# Antibody Fv mutations against a Dehalococcoidia FeS cluster biogenesis protein

Target, the FeS cluster biogenesis domain-containing protein of Dehalococcoidia bacterium DG_22: MVTVTDRATQELRNMLAEASPEEGQTLRLVARAEGGFAVGLDQVRGDDKVVEAGGERVLVIASGLAETLEGAVIDVQETETGPKLTIS

Starting Fv, numbered sequentially along each chain: VH: QVQLQQSGAEVKKPGESLKISCEASGYNFTDYWIGWVRQMPGKGLEWMGIIDPKDSETRYSPPFQGQVTITADRSITTAYLEWSSLKASDTAMYYCARSDDEDYPTGFDPWGQGTLVTVSS VL: DIQMTQSPDSLAVSLGERATINCESSQTLTFVGMDDNFLAWYQQKPGQPPKLLISWGDIRLSGVPDRFSGSGSGTSFTLTISSLQAEDVAVYYCQQYFIYPLTFGQGTRLEIK

Modelled complex:
């Protein structure tokens, strides 16, 4: 099970609100081919693992990626340029 | 080796149908999106659309919506681009390309070698 | 739709000199407060398919020479070749993948002066 901290959930909620998403859109965790992770705006897919905050969908993770991230924690680290999502 | 091998060049007449192929190898076909890009003679790159082979979810650029059909066959790890009725203005090079990242339509790497389609009377 | 506009349409640069290619998007390619840009750069040599050079605005792909770099954020992005080599003669494209439809810039032709 991938765990998302309360801090990360709040940051994801802020990002989604700023994006002004269309109906059915949310944030998706992207594993970059060259290493690291990013968050993109996307439609929810039927087999996604869904993260909710206060009954609202805030992040989806493709089922295959969620399996490879079993036991990982998604958190937020403050940096000079702002908050950055981390996975450990 | 991650490879996209496209079908050979085509010479067709207006009104004919055509289905060109993009066979993927060297990776798990359902983990990455496959896009199609048109390049008309002497022109730039135009994104036509993209398919997720995992469930055949498909998105089209508006000029191509209803003009072509993008499909995939997981059993032979192949994506297709199809016209029901070619026009002379369809004369172009057509590339397939794989998303660089898993499960998200990102920049494309690698690209197929291209399929030249010539439509003339 | 996000329009991508490159400048210049063409340029000629002497061997060993710096080449700079600009790309402007009609709207921001990142989330407010984040530094990941949904932008790629491609090189296309004559008779060849495009080759991905840079992803996410500034991440060089494995095997791409380190003279290539991407920079910029928001709506303004730059591809820089720090010391032009003969094999760098090509057309260069930027491409956004922030929202559908995915869109390319019109291309920039780079030649040896």
């Amino acid at each position: 099970m991938v765990t998302v901290t309360d801090r990360a959930t709040q940051e994801l909620r802020n990002m989604l609100a700023e994006a002004s998403p269309e109906e059915g859109q949310t944030l998706r965790l992207v594993a970059r081919a060259e290493g690291g992770f990013a968050v993109g705006l996307d439609q929810v897919r039927g087999d996604d693992k869904v993260v909710e905050a206060g009954g609202e969908r805030v992040l989806v993770i493709a089922s295959g990626l969620a399996e490879t991230l079993e036991g990982a924690v998604i958190d937020v680290q403050e940096t000079e340029t702002g908050p950055k999502l981390t996975i450990s | 080796q991650v490879q996209l091998q496209q079908s050979g060049a085509e010479v067709k007449k207006p009104g004919e149908s055509l289905k060109i192929s993009c066979e993927a190898s060297g990776y798990n076909f359902t983990d990455y999106w496959i896009g199609w890009v048109r390049q008309m003679p002497g022109k730039g790159l135009e994104w036509m659309g993209i398919i997720d082979p995992k469930d055949s979810e498909t998105r089209y650029s508006p000029p191509f919506q209803g003009q072509v059909t993008i499909t995939a066959d997981r059993s032979i790890t192949t994506a297709y681009l199809e016209w029901s009725s070619l026009k002379a203005s369809d004369t172009a090079m057509y590339y397939c390309a794989r998303s660089d990242d898993e499960d998200y339509p990102t920049g494309f790497d690698p690209w197929g070698q291209g399929t030249l389609v010539t439509v003339s009377s | 739709d996000i329009q991508m506009t490159q400048s210049p349409d063409s340029l000629a640069v002497s061997l060993g000199e710096r080449a700079t290619i600009n790309c402007e998007s009609s709207q921001t390619l990142t989330f407010v407060g984040m530094d990941d840009n949904f932008l790629a750069w491609y090189q296309q040599k004559p008779g060849q398919p495009p080759k991905l050079l840079i992803s996410w605005g500034d991440i060089r792909l494995s095997g791409v020479p380190d003279r290539f770099s991407g920079s910029g954020s928001g709506t303004s992005f730059t591809l820089t070749i720090s010391s032009l080599q003969a094999e760098d003669v090509a057309v260069y494209y930027c491409q956004q993948y922030f929202i559908y439809p995915l869109t390319f810039g019109q291309g920039t032709r780079l030649e040896i002066k």

All structures and binding outcomes were computed predictions, not measurements.

## Heavy D103N + light L61Y

Heavy D103N + light L61Y was predicted to be neutral, so the starting Fv remained the parent sequence. Heavy 103 lay against target A62 with or without its charge. Light Y61 reached target E34 more fully than leucine had, without evident benefit.

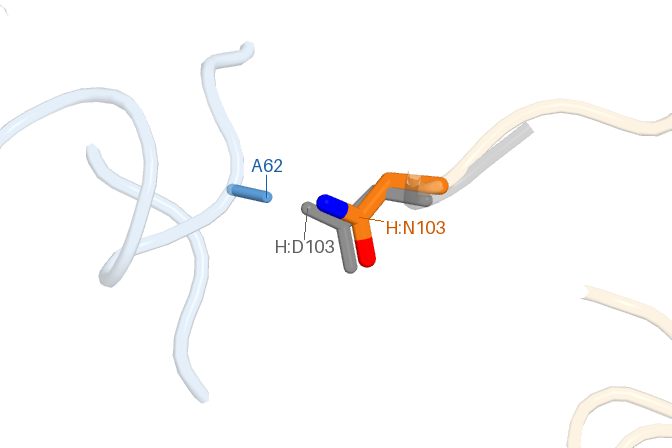
Heavy D103N near target A62, with the old side chain gray, the new one orange and target residues blue. Each close-up shows one of several predicted models, with close polar atoms joined by dashes; a bond that most other predictions lack is treated as absent in the text.

## Light D35Q + F38Y

Predicted affinity held level with light D35Q + F38Y, and neither was kept. Light Q35 gave up a salt bridge to target K84 and rested on T81. Light Y38 hydrogen-bonded to the target V39 backbone, possibly compensating.

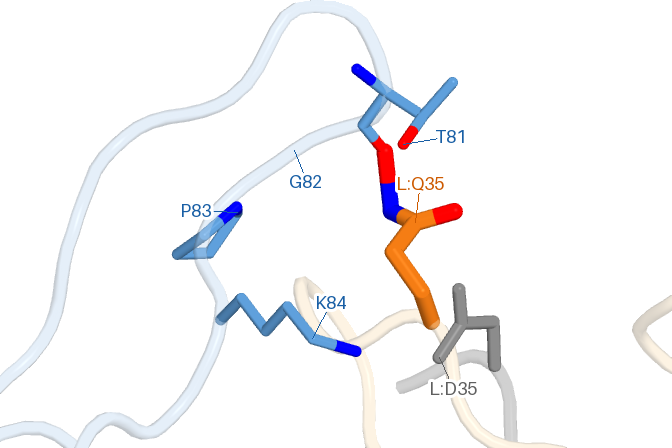
Light D35Q with target T81 and K84.

## Light F31I + I59E

Light F31I + I59E came out ahead in the prediction and became the parent sequence. Light I31 kept target M15 and L27 while exchanging A19 and G40 for the hydrophobic V39 and L41. Light E59 turned a nonpolar contact with target R32 into a salt bridge. Either could have contributed.

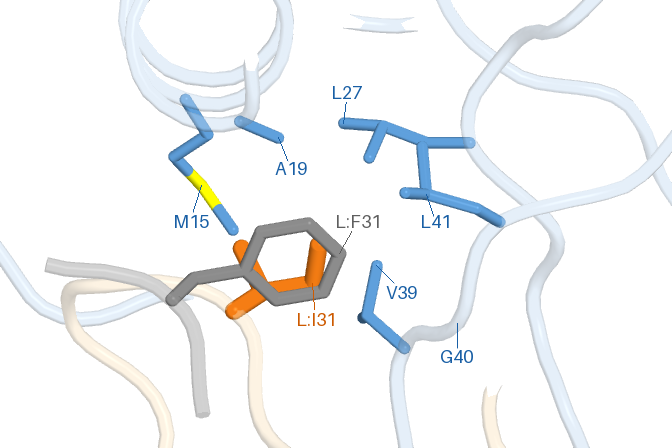
Light F31I among target M15, L27, V39 and L41.

## Light I31F + V32G

With light I31F + V32G, predicted binding was weaker, and the pair was dropped. Light F31 resumed its earlier contacts, and light F38 and F98 lost target V39 and L41, respectively. Light 32 barely met the target either way, although glycine may have loosened the loop.

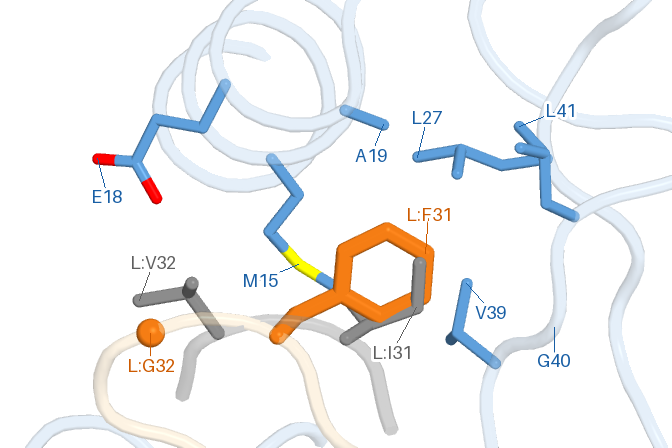
Light I31F + V32G near target M15, E18 and L27.

## Heavy D100W + light E59T

Predicted affinity increased with heavy D100W + light E59T, giving a new parent sequence. Heavy D100 had only grazed target A33, whereas tryptophan covered A33 and E34 and hydrogen-bonded to E34. Light T59 held target R32 through a hydrogen bond instead of a salt bridge. Removing two carboxylates near the acidic E34 may have helped.

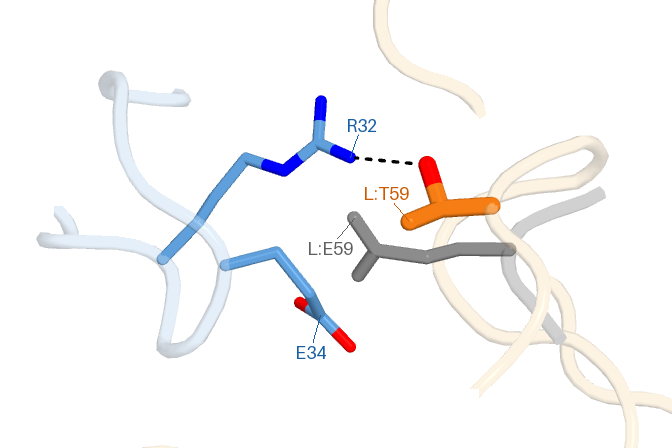
Light E59T with target R32 and E34.

## Light D35H + S55N

Light D35H + S55N left predicted binding about the same and was not retained. The light 35 salt bridge to target K84 and the framework light 55 hydrogen bond to target E34 both disappeared, suggesting that neither was essential.

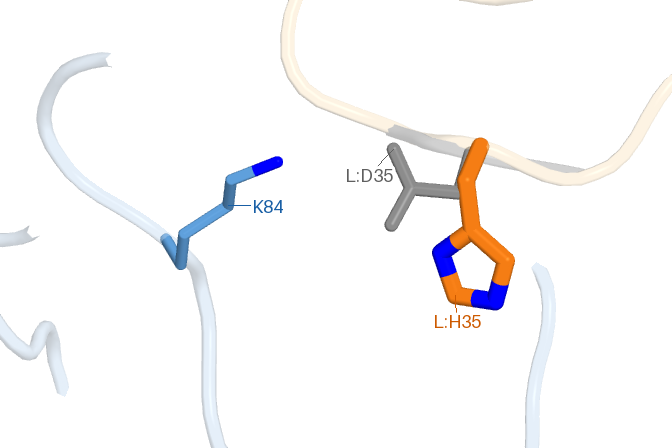
Light D35H beside target K84.

## Light V32S + I99R

Light V32S + I99R was predicted to be beneficial and was carried into the parent sequence. Both original hydrophobic residues had made only marginal contact. Light S32 now hydrogen-bonded to target E18, and light R99 to the backbone of target A19 and S20. Polar donors probably suited this helix end, where backbone carbonyls tend to be exposed.

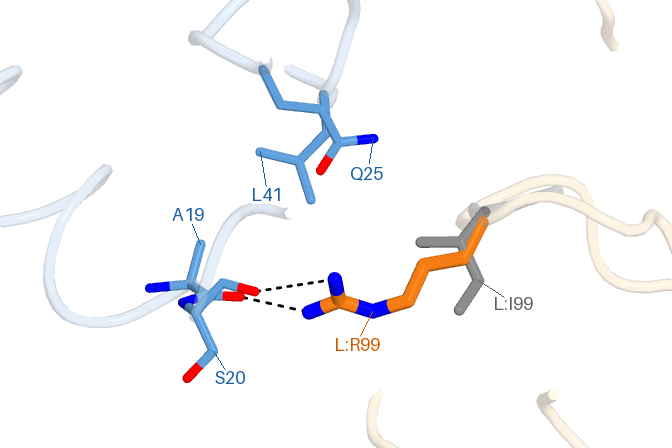
Light I99R with target A19, S20, Q25 and L41.

## Heavy D103E + Y104L

Heavy D103E + Y104L, both in CDR-H3, was predicted to be neutral and was set aside. Heavy L104 preserved the packing against target R28, V30 and D42 but lost the hydrogen bond to the L41 backbone. The longer heavy E103 reached target V30, L65 and the A31 backbone, perhaps offsetting that loss.

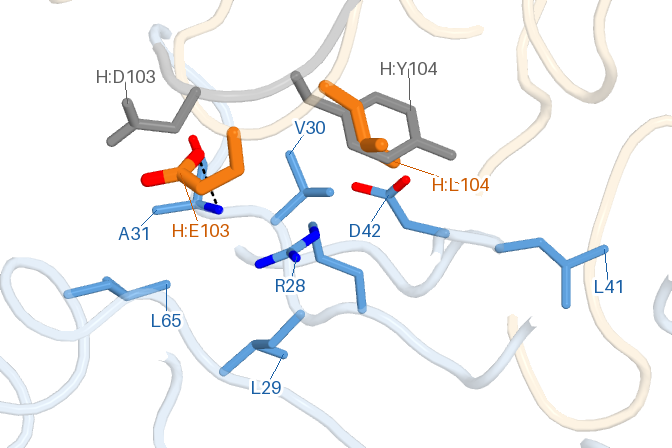
Heavy Y104L + D103E near target R28, V30, A31 and D42.

## Heavy D52G + D55W

Predicted affinity changed little with heavy D52G + D55W, and the parent sequence stood. Both CDR-H2 aspartates had formed salt bridges to target R45. In their absence, heavy W55 lay against target R45 and G46 while heavy E57 took over the charge pairing, suggesting redundancy in this acidic loop.

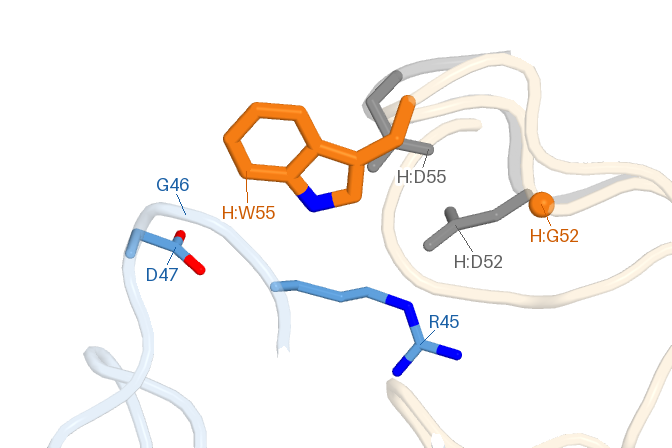
Heavy D55W + D52G around target R45 and G46.

## Heavy D103E + light F38Y

Heavy D103E + light F38Y came out behind in the prediction and was discarded. Heavy E103 gained backbone hydrogen bonds to target A31, G64 and L65, and light Y38 gained one to G40. However, heavy W33, D52 and E57 stopped packing against target R45. Each mutation had appeared in a neutral pair, so the cost may have depended on their combination.

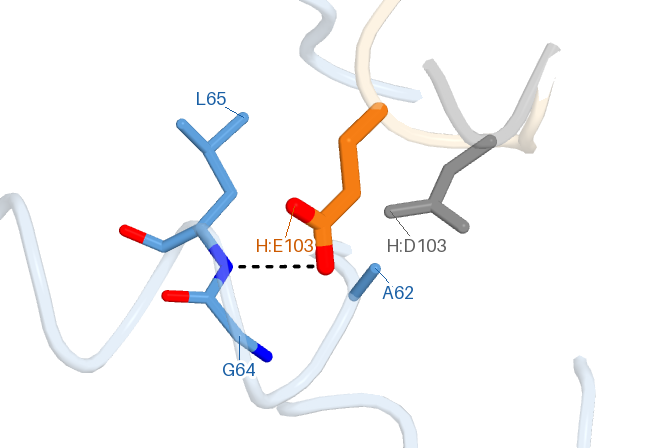
Heavy D103E with target A62, G64 and L65.

## Light L61Y + R99Q

Light L61Y + R99Q was expected to be a weaker binder and was not kept. Light Q99 touched target L41 but lost arginine's hydrogen bonds to A19 and S20, consistent with its shorter reach. Light Y61 found no stable partner, and heavy W100 lost target A33 and E34.

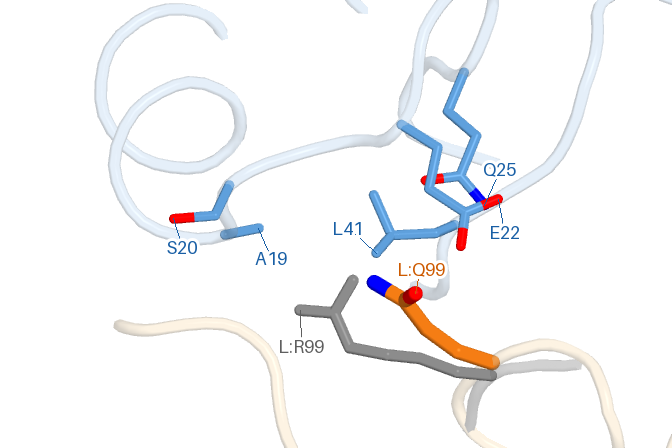
Light R99Q with target A19, S20 and L41.

## Light I31P + L61Y

Predicted affinity decreased with light I31P + L61Y, leaving the parent sequence in place. Light Y61 rested on target E34, while heavy W100 again withdrew. Light P31 lost all of isoleucine's contacts with target M15, L27, V39 and L41, probably because proline was too short and constrained the loop.

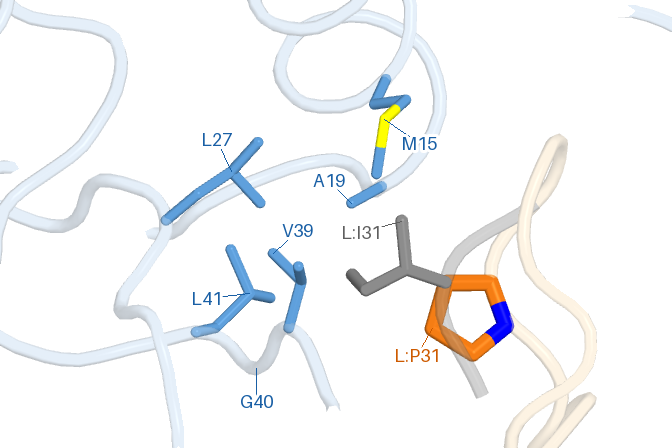
Light I31P facing target M15, L27, V39 and L41.

## Heavy Y104D + light Y100F

Predicted binding was far weaker with heavy Y104D + light Y100F, which was rejected. Heavy 104 left target R28, V30, L41 and D42 for A33, and neighboring contacts rearranged. Light 100 only grazed target E22 with either ring. The likelier cause was therefore the small, charged aspartate at a site beside target V30 and the acidic D42.

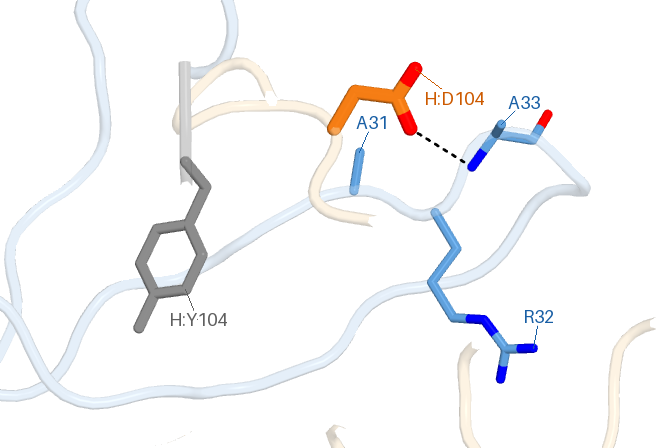
Heavy Y104D near target A31, R32 and A33, with the old binder laid onto the new pose.

## Light I31W + S32W

Light I31W + S32W was predicted to be deleterious and was dropped. Light W31 still occupied the hydrophobic patch and hydrogen-bonded to the target V39 backbone. Light W32 forfeited the bond to target E18, and light M34 lost target V39 and L85, suggesting that the added bulk displaced part of CDR-L1.

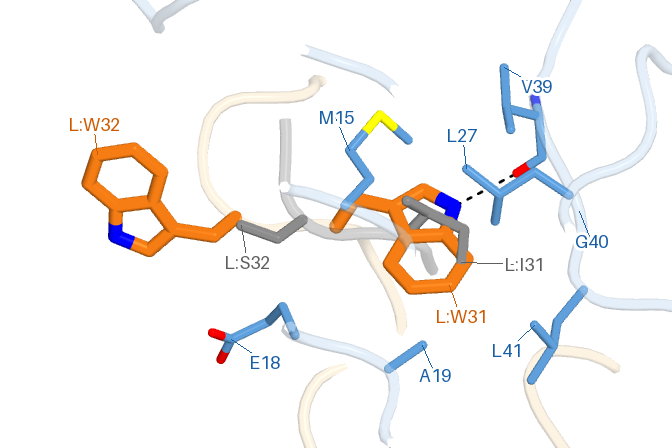
Light I31W + S32W near target M15, E18, L27 and V39.

## Heavy W100Y + light I31F

Heavy W100Y + light I31F came out level in the prediction and was not adopted. Heavy Y100 reproduced tryptophan's contacts with target A33 and E34. Light F31 exchanged target V39 for A19 and G40 but retained L41. Phenylalanine thus appeared tolerable here, so it may not have explained the earlier decline with light I31F + V32G.

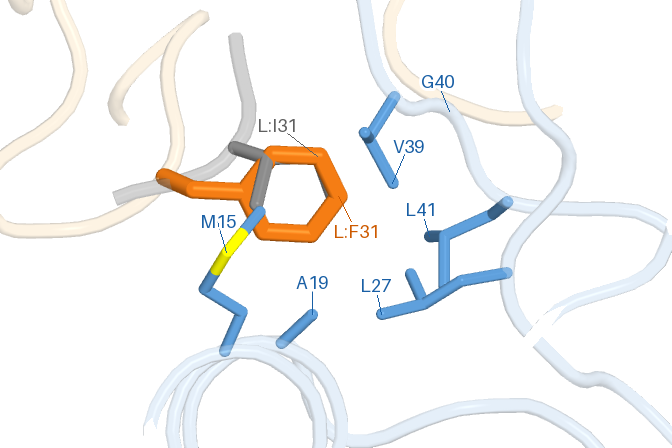
Light I31F among target M15, A19, L27 and L41.

## Heavy E57Q + light Y100L

With heavy E57Q + light Y100L, the design came out behind in the prediction and was discarded. Uncharged heavy Q57 drew back from target R45, and light L100 lost a marginal contact with target E22. Heavy W100 also lost target A33 and E34, which these small local changes did not readily explain.

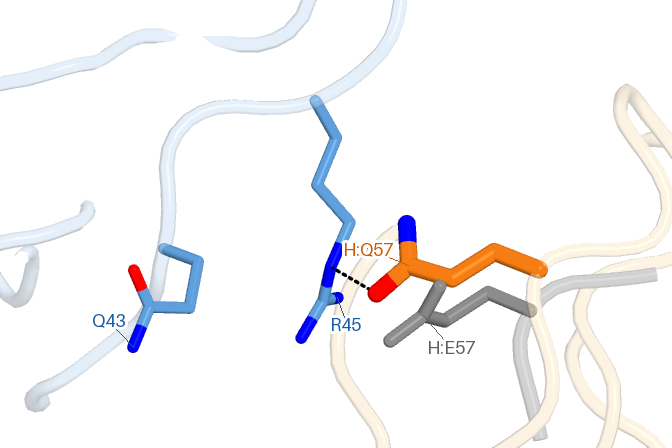
Heavy E57Q with target Q43 and R45.

## Heavy D55E + D101L

Heavy D55E + D101L was predicted to be neutral, so the parent sequence was unchanged. Heavy E55 lost the salt bridge to target R45, and heavy E57 again supplied one. Heavy L101 met target V30, shedding both a hydrogen bond to the A33 backbone and a like-charge approach to E34, changes that may have cancelled.

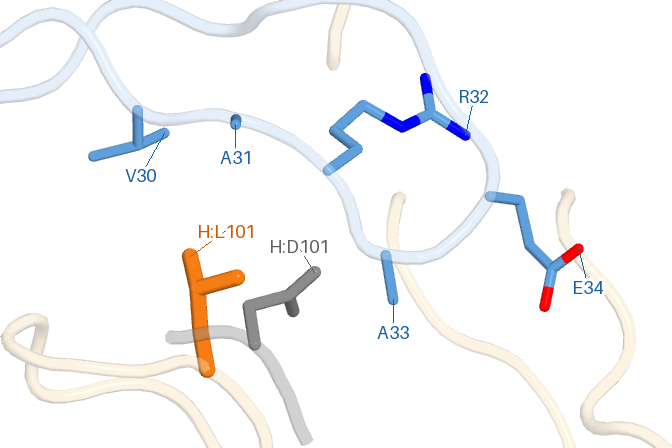
Heavy D101L near target V30, A33 and E34.

## Heavy Y104I + light G33V

Predicted affinity decreased with heavy Y104I + light G33V, and neither was kept. Heavy I104 retained target R28 and V30 but lost D42 and the L41 hydrogen bond. Light V33 reached target M15 and L85, unlike glycine, while neighboring light I31 lost target L27, V39 and L41. Either disruption could have been responsible.

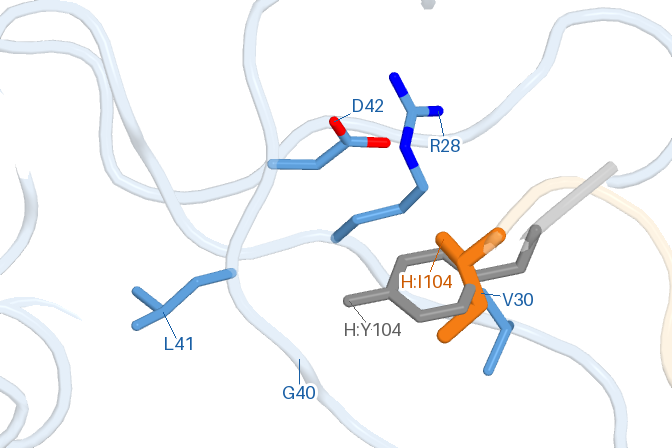
Heavy Y104I with target R28, V30, L41 and D42.

## Final design

The best design carried heavy D100W and light F31I + V32S + I59T + I99R. It was expected to be a far stronger binder than the starting Fv, and its interface was predicted with confidence.

Final sequence: VH: QVQLQQSGAEVKKPGESLKISCEASGYNFTDYWIGWVRQMPGKGLEWMGIIDPKDSETRYSPPFQGQVTITADRSITTAYLEWSSLKASDTAMYYCARSWDEDYPTGFDPWGQGTLVTVSS VL: DIQMTQSPDSLAVSLGERATINCESSQTLTISGMDDNFLAWYQQKPGQPPKLLISWGDTRLSGVPDRFSGSGSGTSFTLTISSLQAEDVAVYYCQQYFRYPLTFGQGTRLEIK

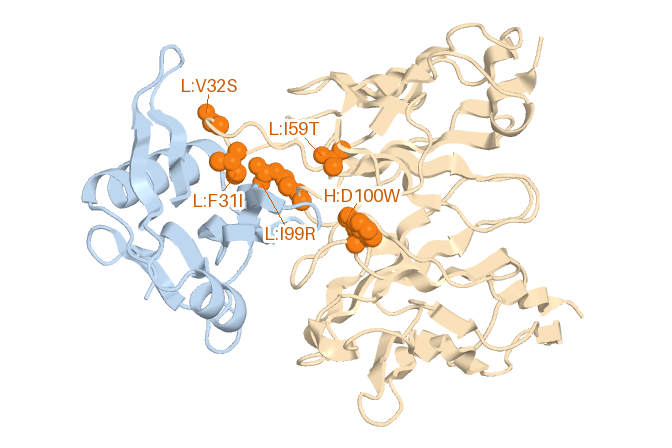
The final complex, with the target pale blue, the binder pale orange and side chains that differ from the start as orange spheres.

## What the predictions favored

Because mutations were made in pairs, individual preferences remained inferences. The predictions favored hydrophobic coverage of the target's strands and adjacent helix: isoleucine or phenylalanine at light 31 against target M15, L27 and L41, supported by light M34, F38, W56 and F98. Heavy 104 suited tyrosine against target R28, V30 and D42, with leucine tolerated alongside heavy D103E.

Around this core, they favored tryptophan or tyrosine at heavy 100 over target A33 and E34, and a polar residue such as threonine at light 59 beside target R32. Light S32 and R99 supplied hydrogen bonds to target E18, A19 and S20. Target R45 consistently had an acidic CDR-H2 partner, although the residue could vary, while the salt bridge to target K84 appeared dispensable.

The predictions argued most strongly against aspartate at heavy 104. Designs with proline at light 31, glycine or tryptophan at light 32, valine at light 33 or glutamine at light 99 also had weaker predicted binding. New contacts offered little when established ones were lost elsewhere.